Q: A binder for the bacterial small ribosomal subunit protein bS18 faces a chemical problem: the target is rich in charged side chains, with short nonpolar stretches among them. How does a nanobody cover nonpolar surface without stranding polar groups away from water?

The target sequence is: MIRRRGRRKVCPFLADKDLAAQLDYKNPELLLRFITDRGRIVPRRISGVSAKYQRKLAVEIKRARAVALLPYASMGI

The starting nanobody is: QLQLVESGGGLVQAGGSMRLSCAASRNIANLYVGWHRQAPGKQRELVAKIYGDRTDYADSVKGRFTISRDNTKNTVYLQMNSLKVEDTAVYYCAAASMSEKKIYWGQGTQVTVSS

Here is the predicted structure of the unmutated complex.
Amino acid sequence: MIRRRGRRKVCPFLADKDLAAQLDYKNPELLLRFITDRGRIVPRRISGVSAKYQRKLAVEIKRARAVALLPYASMGI
Amino acid sequence: QLQLVESGGGLVQAGGSMRLSCAASRNIANLYVGWHRQAPGKQRELVAKIYGDRTDYADSVKGRFTISRDNTKNTVYLQMNSLKVEDTAVYYCAAASMSEKKIYWGQGTQVTVSS
Repeated sequence: MIRRRGRRKVCPFLADKDLAAQLDYKNPELLLRFITDRGRIVPRRISGVSAKYQRKLAVEIKRARAVALLPYASMGI
Repeated sequence: QLQLVESGGGLVQAGGSMRLSCAASRNIANLYVGWHRQAPGKQRELVAKIYGDRTDYADSVKGRFTISRDNTKNTVYLQMNSLKVEDTAVYYCAAASMSEKKIYWGQGTQVTVSS
């Protein structure tokens, strides 16, 4: 896969420790920033999130769906 | 912003029925809306949610509770049948706006099921 020249994304959780500390199922508004309108987790190529934090996002979103109002991937209109 | 006001709670005997209402201050047709509950000493849990024509329920309430909405009144309902003492909790209405990336909560309404 050839990436476009000049386009680079830095993982927001690596760039901002305070943001990374908020990555938790009890903070669903942060999680919503990484969920598409169709309820899927934003792909890493779009968000720039590292592989480590993408896995953390997935875990916390799953937990948040059990205790908070978050969309599932199959809940399009 | 969006205000959510729950109503319809109160005291009911086990086996009884109760209908909760959640009035929204603006149109909710494109929002994910749901009911949560929190019993004393327990974590808040999702009870039911609705988006468009899709509904989903916690296993503990399936077959007994029904979520519905009336978009002309900006109101979401929770019909609760065959109530059990363990359904006793504060019930909260919540709405998630994907465009705003915000979750709005009501202040809650108490439901008490006596044996």

A: We can follow that through rounds of binder mutations, each made on the running best and compared with it. Every structure here, and every conclusion about binding, comes from computational prediction rather than measurement. Residues are numbered sequentially along each chain, not by an antibody scheme.

Q: The first round takes Lys49 to Leu in CDR2 and Ala94 to Trp in CDR3. Lys49 lies against target Leu69 and Tyr72 and hydrogen-bonds to the Leu70 backbone, while Ala94 grazes Leu69. What happens?

A: The pair is predicted to be tolerated, with no real change, so the start remains the running best. Leu49 meets target Met75 and Trp94 meets Pro71. The binder's framework gains contacts with target Ala68, but other contacts with Leu69 and Pro71 go, so gains and losses may cancel.

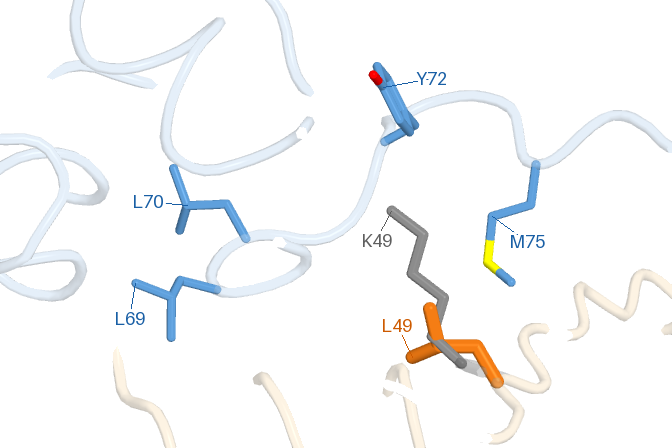
Lys49 to Leu, with the old side chain in gray, the new one in orange, and target Leu69, Leu70, Tyr72 and Met75 in blue. Each close-up shows one of several predicted models, with close polar atoms joined by dashes; only those that persist from model to model count as bonds in the text.

Q: What about Tyr51 to Leu in CDR2 with Lys101 to Arg in CDR3? Tyr51 rests on target Met75, and Lys101 lies against Leu32 and hydrogen-bonds to the backbone of Leu32 and Ile35.

A: This is predicted to be damaging. No reliable binding arrangement emerges, so there are no new contacts to read. Arginine keeps the charge but may fit those backbone groups less well, though losing the aromatic ring could equally be responsible.

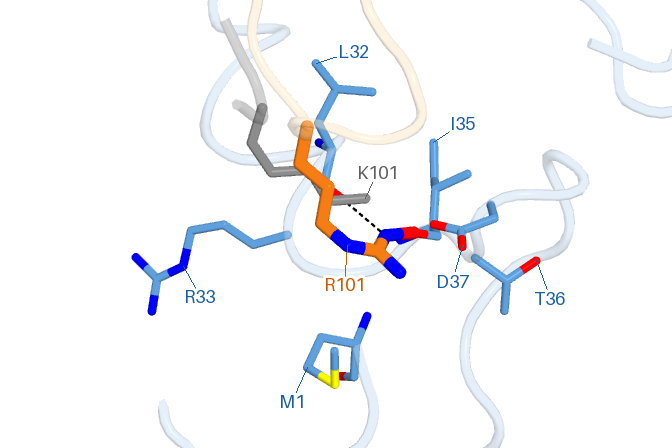
Lys101 to Arg, near target Leu32, Ile35, Thr36 and Asp37.

Q: Ile103 in CDR3 touches target Pro28, Glu29 and Leu32, and its backbone hydrogen-bonds to Glu29. How does Ile103 to Val fare?

A: The mutation is predicted to be damaging, and the binder's placement becomes uncertain. Valine is one carbon smaller, which suggests that the starting interface depends on isoleucine's extra reach.

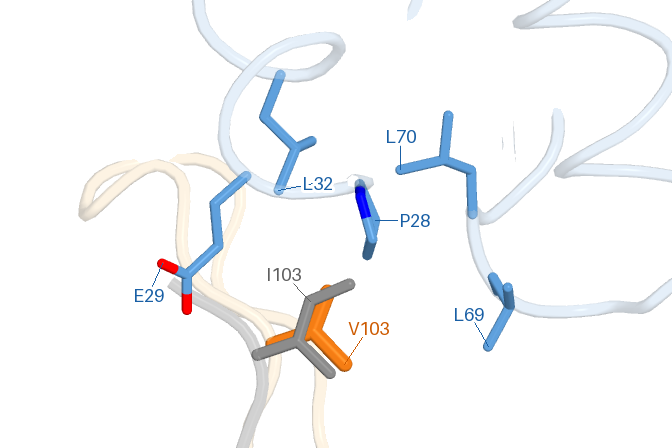
Ile103 to Val, beside target Pro28, Glu29 and Leu32.

Q: Next come Lys49 to Val and Lys102 to Arg. Lys49 contacts target Leu69, Leu70 and Tyr72, whereas Lys102 in CDR3 only brushes Glu29 and Leu32.

A: Together they are predicted to be damaging, with no dependable model of the complex. Valine cannot make lysine's hydrogen bond, but neither can the leucine in the tolerated first round, so that loss is an incomplete explanation.

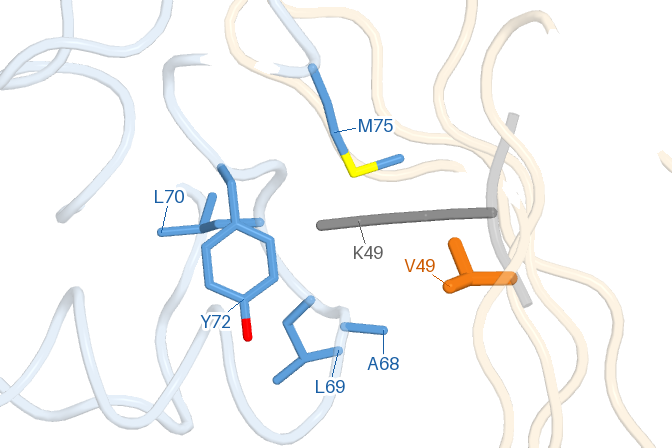
Lys49 to Val, with target Leu69, Leu70 and Tyr72.

Q: And Gly34 to Phe in CDR1 with Met98 to Val in CDR3? Gly34 scarcely reaches target Leu69, and Met98 sits against Leu32, Ile35 and Pro71.

A: That combination is predicted to be damaging and leaves the binding geometry unresolved. A ring may not fit where glycine sits, or valine may be too short to span the surface that methionine covers.

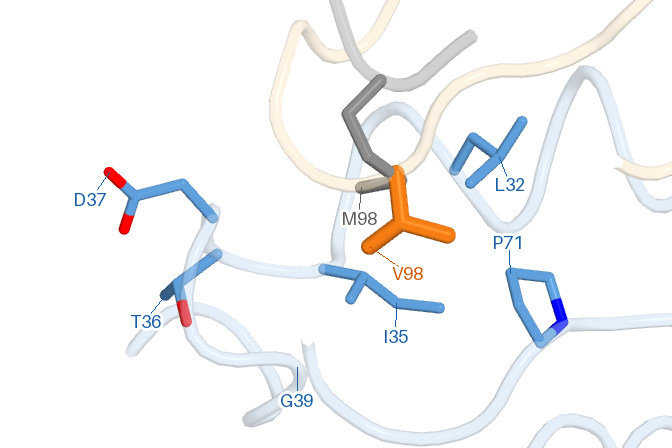
Met98 to Val, among target Leu32, Ile35 and Pro71.

Q: What does Lys102 to Asn do alone, given the lysine's faint contact with target Glu29 and Leu32?

A: It is predicted to be damaging, and the binder has no well-defined position. The contacts do not explain this. The lysine might support the loop's shape or offer a favorable charge near target Glu29.

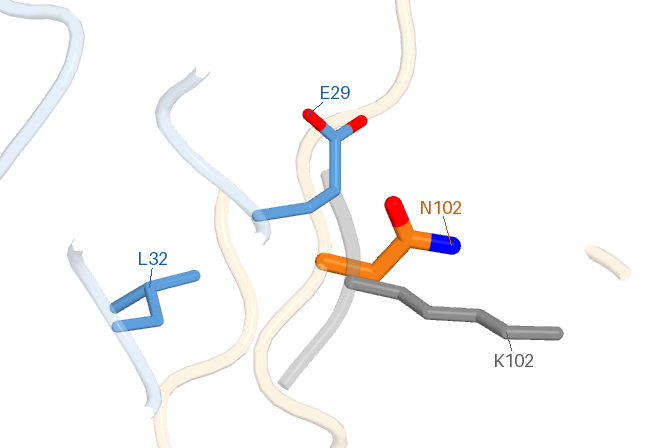
Lys102 to Asn, next to target Glu29 and Leu32.

Q: Another round pairs Tyr32 to His with Lys102 to Gly. Tyr32 in CDR1 lies on target Leu69, Pro71 and Met75, and Lys102 skims Glu29 and Leu32.

A: The pair is predicted to be damaging, without a trustworthy complex. Histidine offers a smaller, more polar ring, and glycine may loosen CDR3. Either could account for the result.

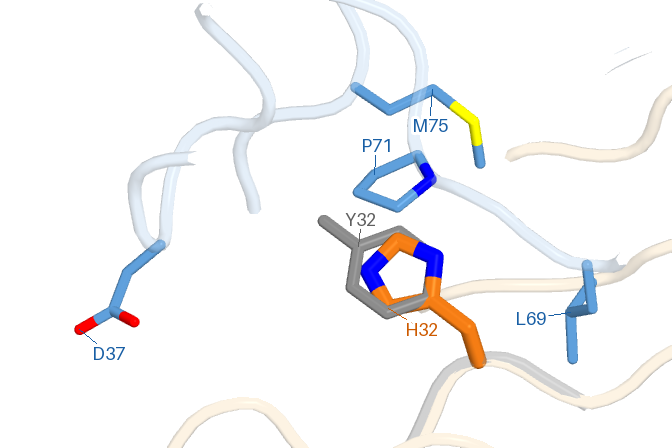
Tyr32 to His, overlaid on the earlier design's pose, with target Leu69, Pro71 and Met75.

Q: How about Tyr51 to Ser with Lys101 to Phe? Tyr51 covers target Met75, and Lys101 bonds to the backbone at Leu32 and Ile35.

A: These mutations are predicted to be damaging, and new contacts cannot be assigned. Serine gives up most of the packing surface and phenylalanine's side chain cannot donate hydrogen bonds, so both are plausible causes.

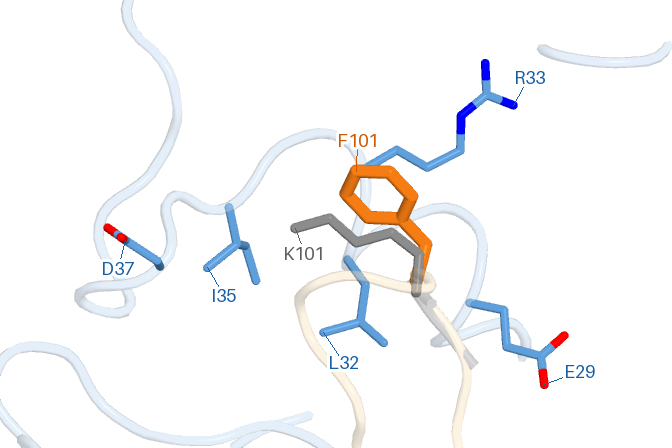
Lys101 to Phe, near target Leu32, Ile35 and Asp37.

Q: Now take Asp56 to Glu in CDR2 and Lys102 to Gln. Asp56 just reaches target Tyr72, as Lys102 does Glu29 and Leu32.

A: This round is predicted to be damaging, with no clear docking arrangement. Such marginal contacts offer little explanation. The result fits a preference for lysine at binder position 102, but the glutamate may contribute.

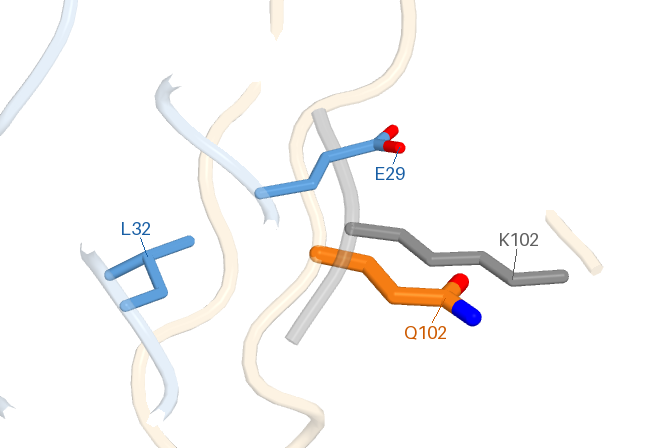
Lys102 to Gln, alongside target Glu29 and Leu32.

Q: Ala96 in CDR3 sits against target Leu69. What follows from Ala96 to Phe?

A: Phenylalanine is predicted to be damaging here, and the binder cannot be placed with confidence. The ring is probably too bulky for a spot where a methyl group already reaches the target.

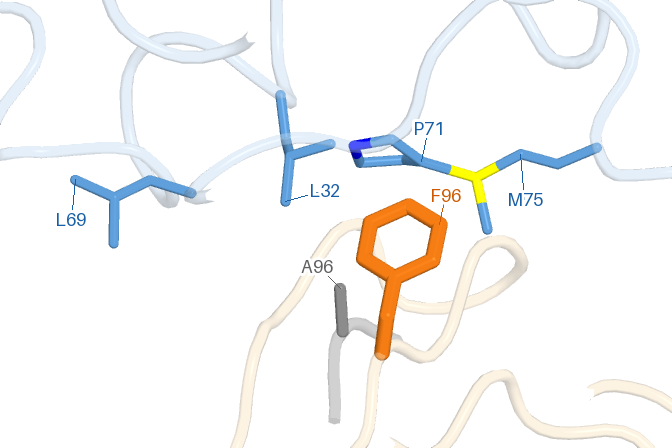
Ala96 to Phe, with target Leu32, Leu69 and Pro71.

Q: What about Ala94 to Leu with Ala96 to Val? Both alanines face target Leu69, Ala94 only glancingly.

A: The pair is predicted to be advantageous and becomes the running best. Val96 meets target Leu32, while Leu94 lightly brushes Ala68 and Leu69. Binder Tyr32 gains a hydrogen bond to the target's Ala68 backbone and contact with Leu70, and binder Leu46 settles against Ala68. In exchange, binder Tyr32 leaves target Met75, and binder His36 and Lys49 leave target Leu69. Modest nonpolar growth seems to reseat the interface, though neither mutation can be credited alone.

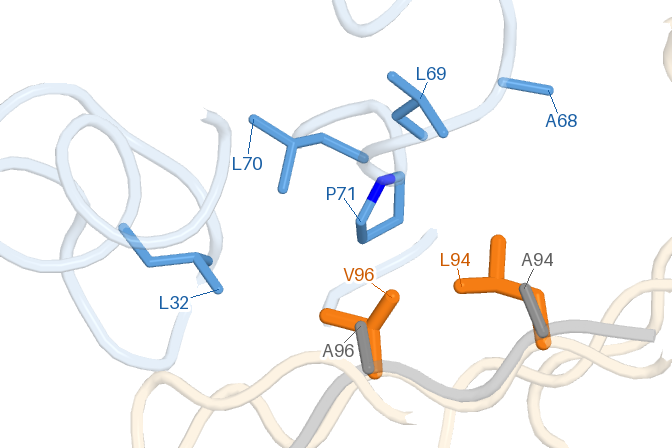
Ala96 to Val and Ala94 to Leu, facing target Leu32, Ala68 and Leu69.

Q: In this running best, binder Tyr51 rests on target Pro71. What does Tyr51 to Trp do?

A: It is predicted to be tolerated, making essentially no difference, and is not carried forward. Trp51 keeps target Pro71 and adds Ser74. Either aromatic ring apparently supplies the packing that matters.

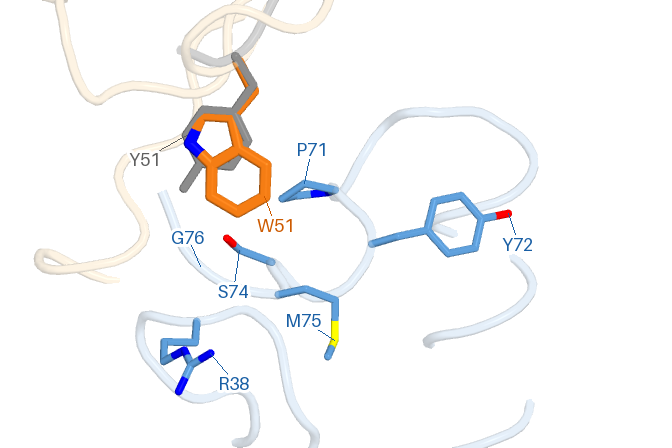
Tyr51 to Trp, beside target Pro71, Ser74 and Met75.

Q: Next are Leu94 to Asp and Met98 to Asn. Leu94 grazes target Ala68 and Leu69, and Met98 now lies against Leu32, Asp37 and Pro71.

A: This is predicted to be severely damaging, and no credible complex results. Both mutations put polar groups against largely nonpolar surface, where the cost of shedding water probably goes unpaid.

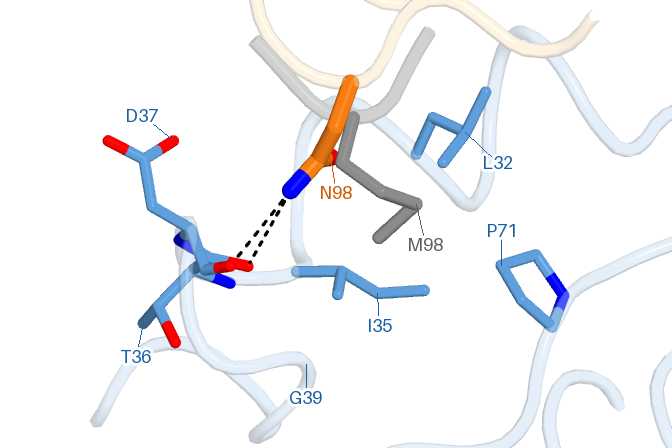
Met98 to Asn, among target Leu32, Asp37 and Pro71.

Q: And Lys49 to Met with Arg54 to Val, both in CDR2? By now Lys49 hardly reaches target Tyr72, and Arg54 only skims Ser74 and Met75.

A: These two are predicted to be advantageous, and both join the running best. Val54 nestles against target Met75, and Met49 just touches Ala68. Binder His36 regains target Leu69, while binder Tyr32 loses its hydrogen bond to Ala68. Replacing underused positive charges may help against so basic a target, as may the new packing, but the effects cannot be separated.

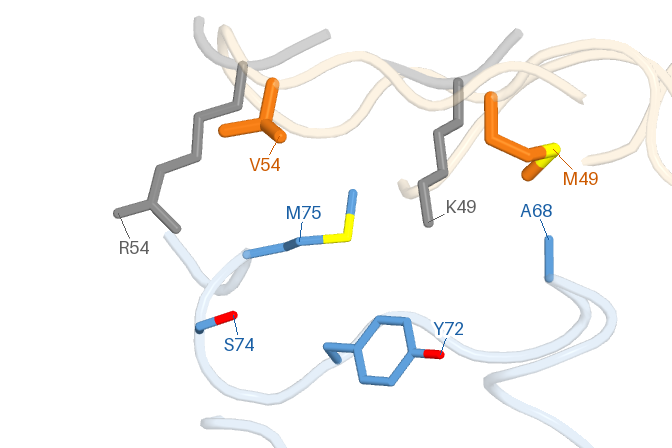
Arg54 to Val and Lys49 to Met, with target Ala68, Tyr72, Ser74 and Met75.

Q: Ile103 to Val comes up again. Here Ile103 touches target Pro28 and Glu29, with its backbone bonded to Glu29. What is the outcome?

A: This time it is predicted to be advantageous, and the running best takes it on. Val103 keeps those contacts. Binder Tyr32 recovers its bond to target Ala68, binder Leu94 closes onto target Leu69, and binder Tyr51 loses a contact with target Ile77. At the start, where this mutation is damaging, isoleucine also covers target Leu32. With binder Val96 now lying there, a smaller residue may let the surfaces settle together. A mutation's value can depend on its neighbors.

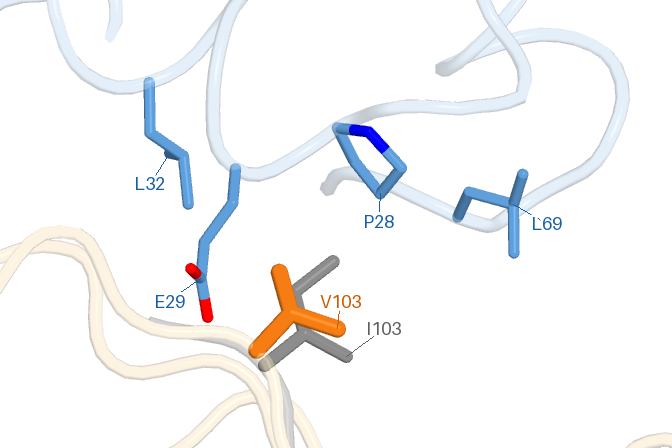
Ile103 to Val, near target Pro28, Glu29, Leu32 and Leu69.

Q: What of Leu94 to Met with Val103 to His? Leu94 presses on target Leu69, and Val103 on Pro28 and Glu29.

A: The pair is predicted to be damaging. Both positions keep their contacts, and His103 adds packing on target Leu69 and a hydrogen bond to its backbone. Binder Met49 replaces Val54 on target Met75, and binder Tyr51 regains target Ile77. These contacts do not explain the decline, although burying a polar ring may cost more than its bond returns.

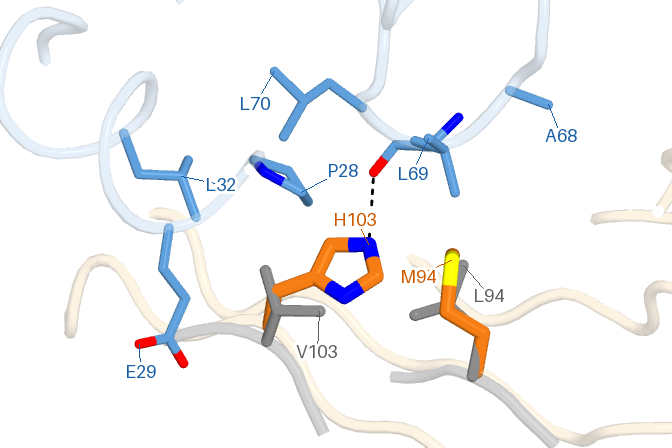
Val103 to His and Leu94 to Met, beside target Pro28, Glu29 and Leu69.

Q: Binder Lys102 still makes only fleeting contact with target Glu29 and Leu32. How does Lys102 to His fare?

A: Histidine is predicted to be strongly damaging, leaving no reliable placement. As with asparagine, the cause seems to lie outside direct contact, perhaps in charge or loop conformation.

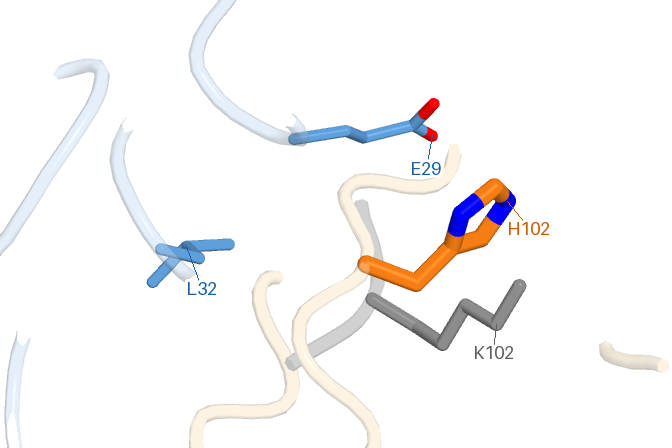
Lys102 to His, with target Glu29 and Leu32.

Q: Then Leu94 to Met is paired with Met98 to Tyr. Leu94 lies on target Leu69, and Met98 bridges Leu32 and Pro71.

A: This round is predicted to be very damaging, and the complex is ill defined. A rigid ring may not fit where flexible methionine does, but Met94 is never tested alone and could share the blame.

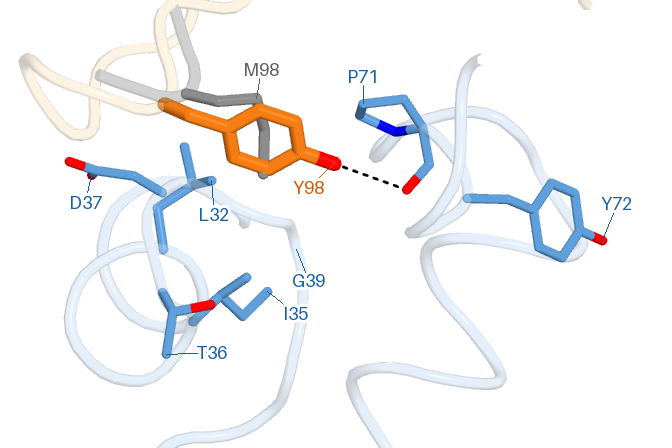
Met98 to Tyr, near target Leu32, Ile35 and Pro71.

Q: What about Tyr32 to Val? The tyrosine contacts target Ala68, Leu70 and Pro71 and hydrogen-bonds to the Ala68 backbone.

A: By itself, this mutation is predicted to be severely damaging, with no convincing binding arrangement. Valine lacks both the ring and the hydroxyl, so it probably forfeits the packing and the bond together.

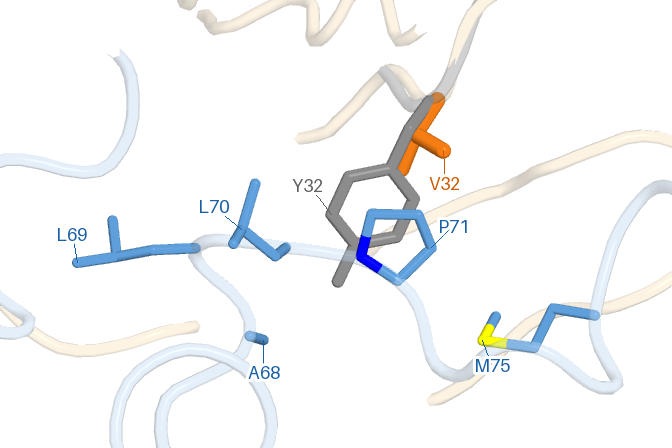
Tyr32 to Val, overlaid on the earlier design's pose, with target Ala68, Leu70 and Pro71.

Q: Which design is best overall?

A: It carries Lys49 to Met, Arg54 to Val, Ala94 to Leu, Ala96 to Val and Ile103 to Val. It is predicted to be far better than the start, with a confidently modelled interface.

Its sequence is: QLQLVESGGGLVQAGGSMRLSCAASRNIANLYVGWHRQAPGKQRELVAMIYGDVTDYADSVKGRFTISRDNTKNTVYLQMNSLKVEDTAVYYCLAVSMSEKKVYWGQGTQVTVSS

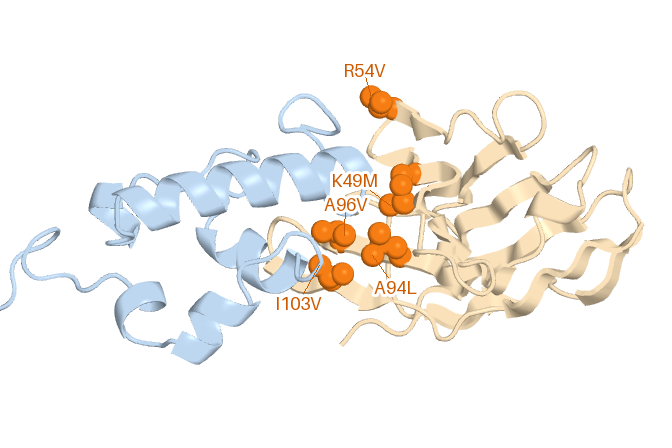
The whole final complex, with the target in pale blue, the binder in pale orange, and side chains that differ from the start as orange spheres.

Q: So what does this target want from a binder?

A: The predictions favor medium-sized nonpolar side chains over its nonpolar surface. In CDR3, that means Leu94 on target Leu69, Val96 on Leu32, and Met98 between Leu32 and Pro71. Binder Val103 suits target Pro28 and Glu29 once the other mutations are present. In CDR2, they favor an aromatic residue at 51 near target Pro71 and Met75, with the uncharged pair Met49 and Val54. The binder's framework residues His36, Leu46 and Trp105 cover target Ala68 and Leu69.

The favored polar contacts go mostly to the target's backbone. Binder Tyr32 and His36 bond to it at Ala68, and binder Lys101 bonds to it at Ile35 and Thr36 while forming a salt bridge with target Asp37. Binder Lys102 is worth keeping despite its slight contact.

On the binder, the predictions argue against shrinking Tyr32 or placing a bulky ring at 96. Less certainly, since these mutations come in pairs, they also disfavor a charge at 94, histidine at 103, and replacing Met98 or Lys101.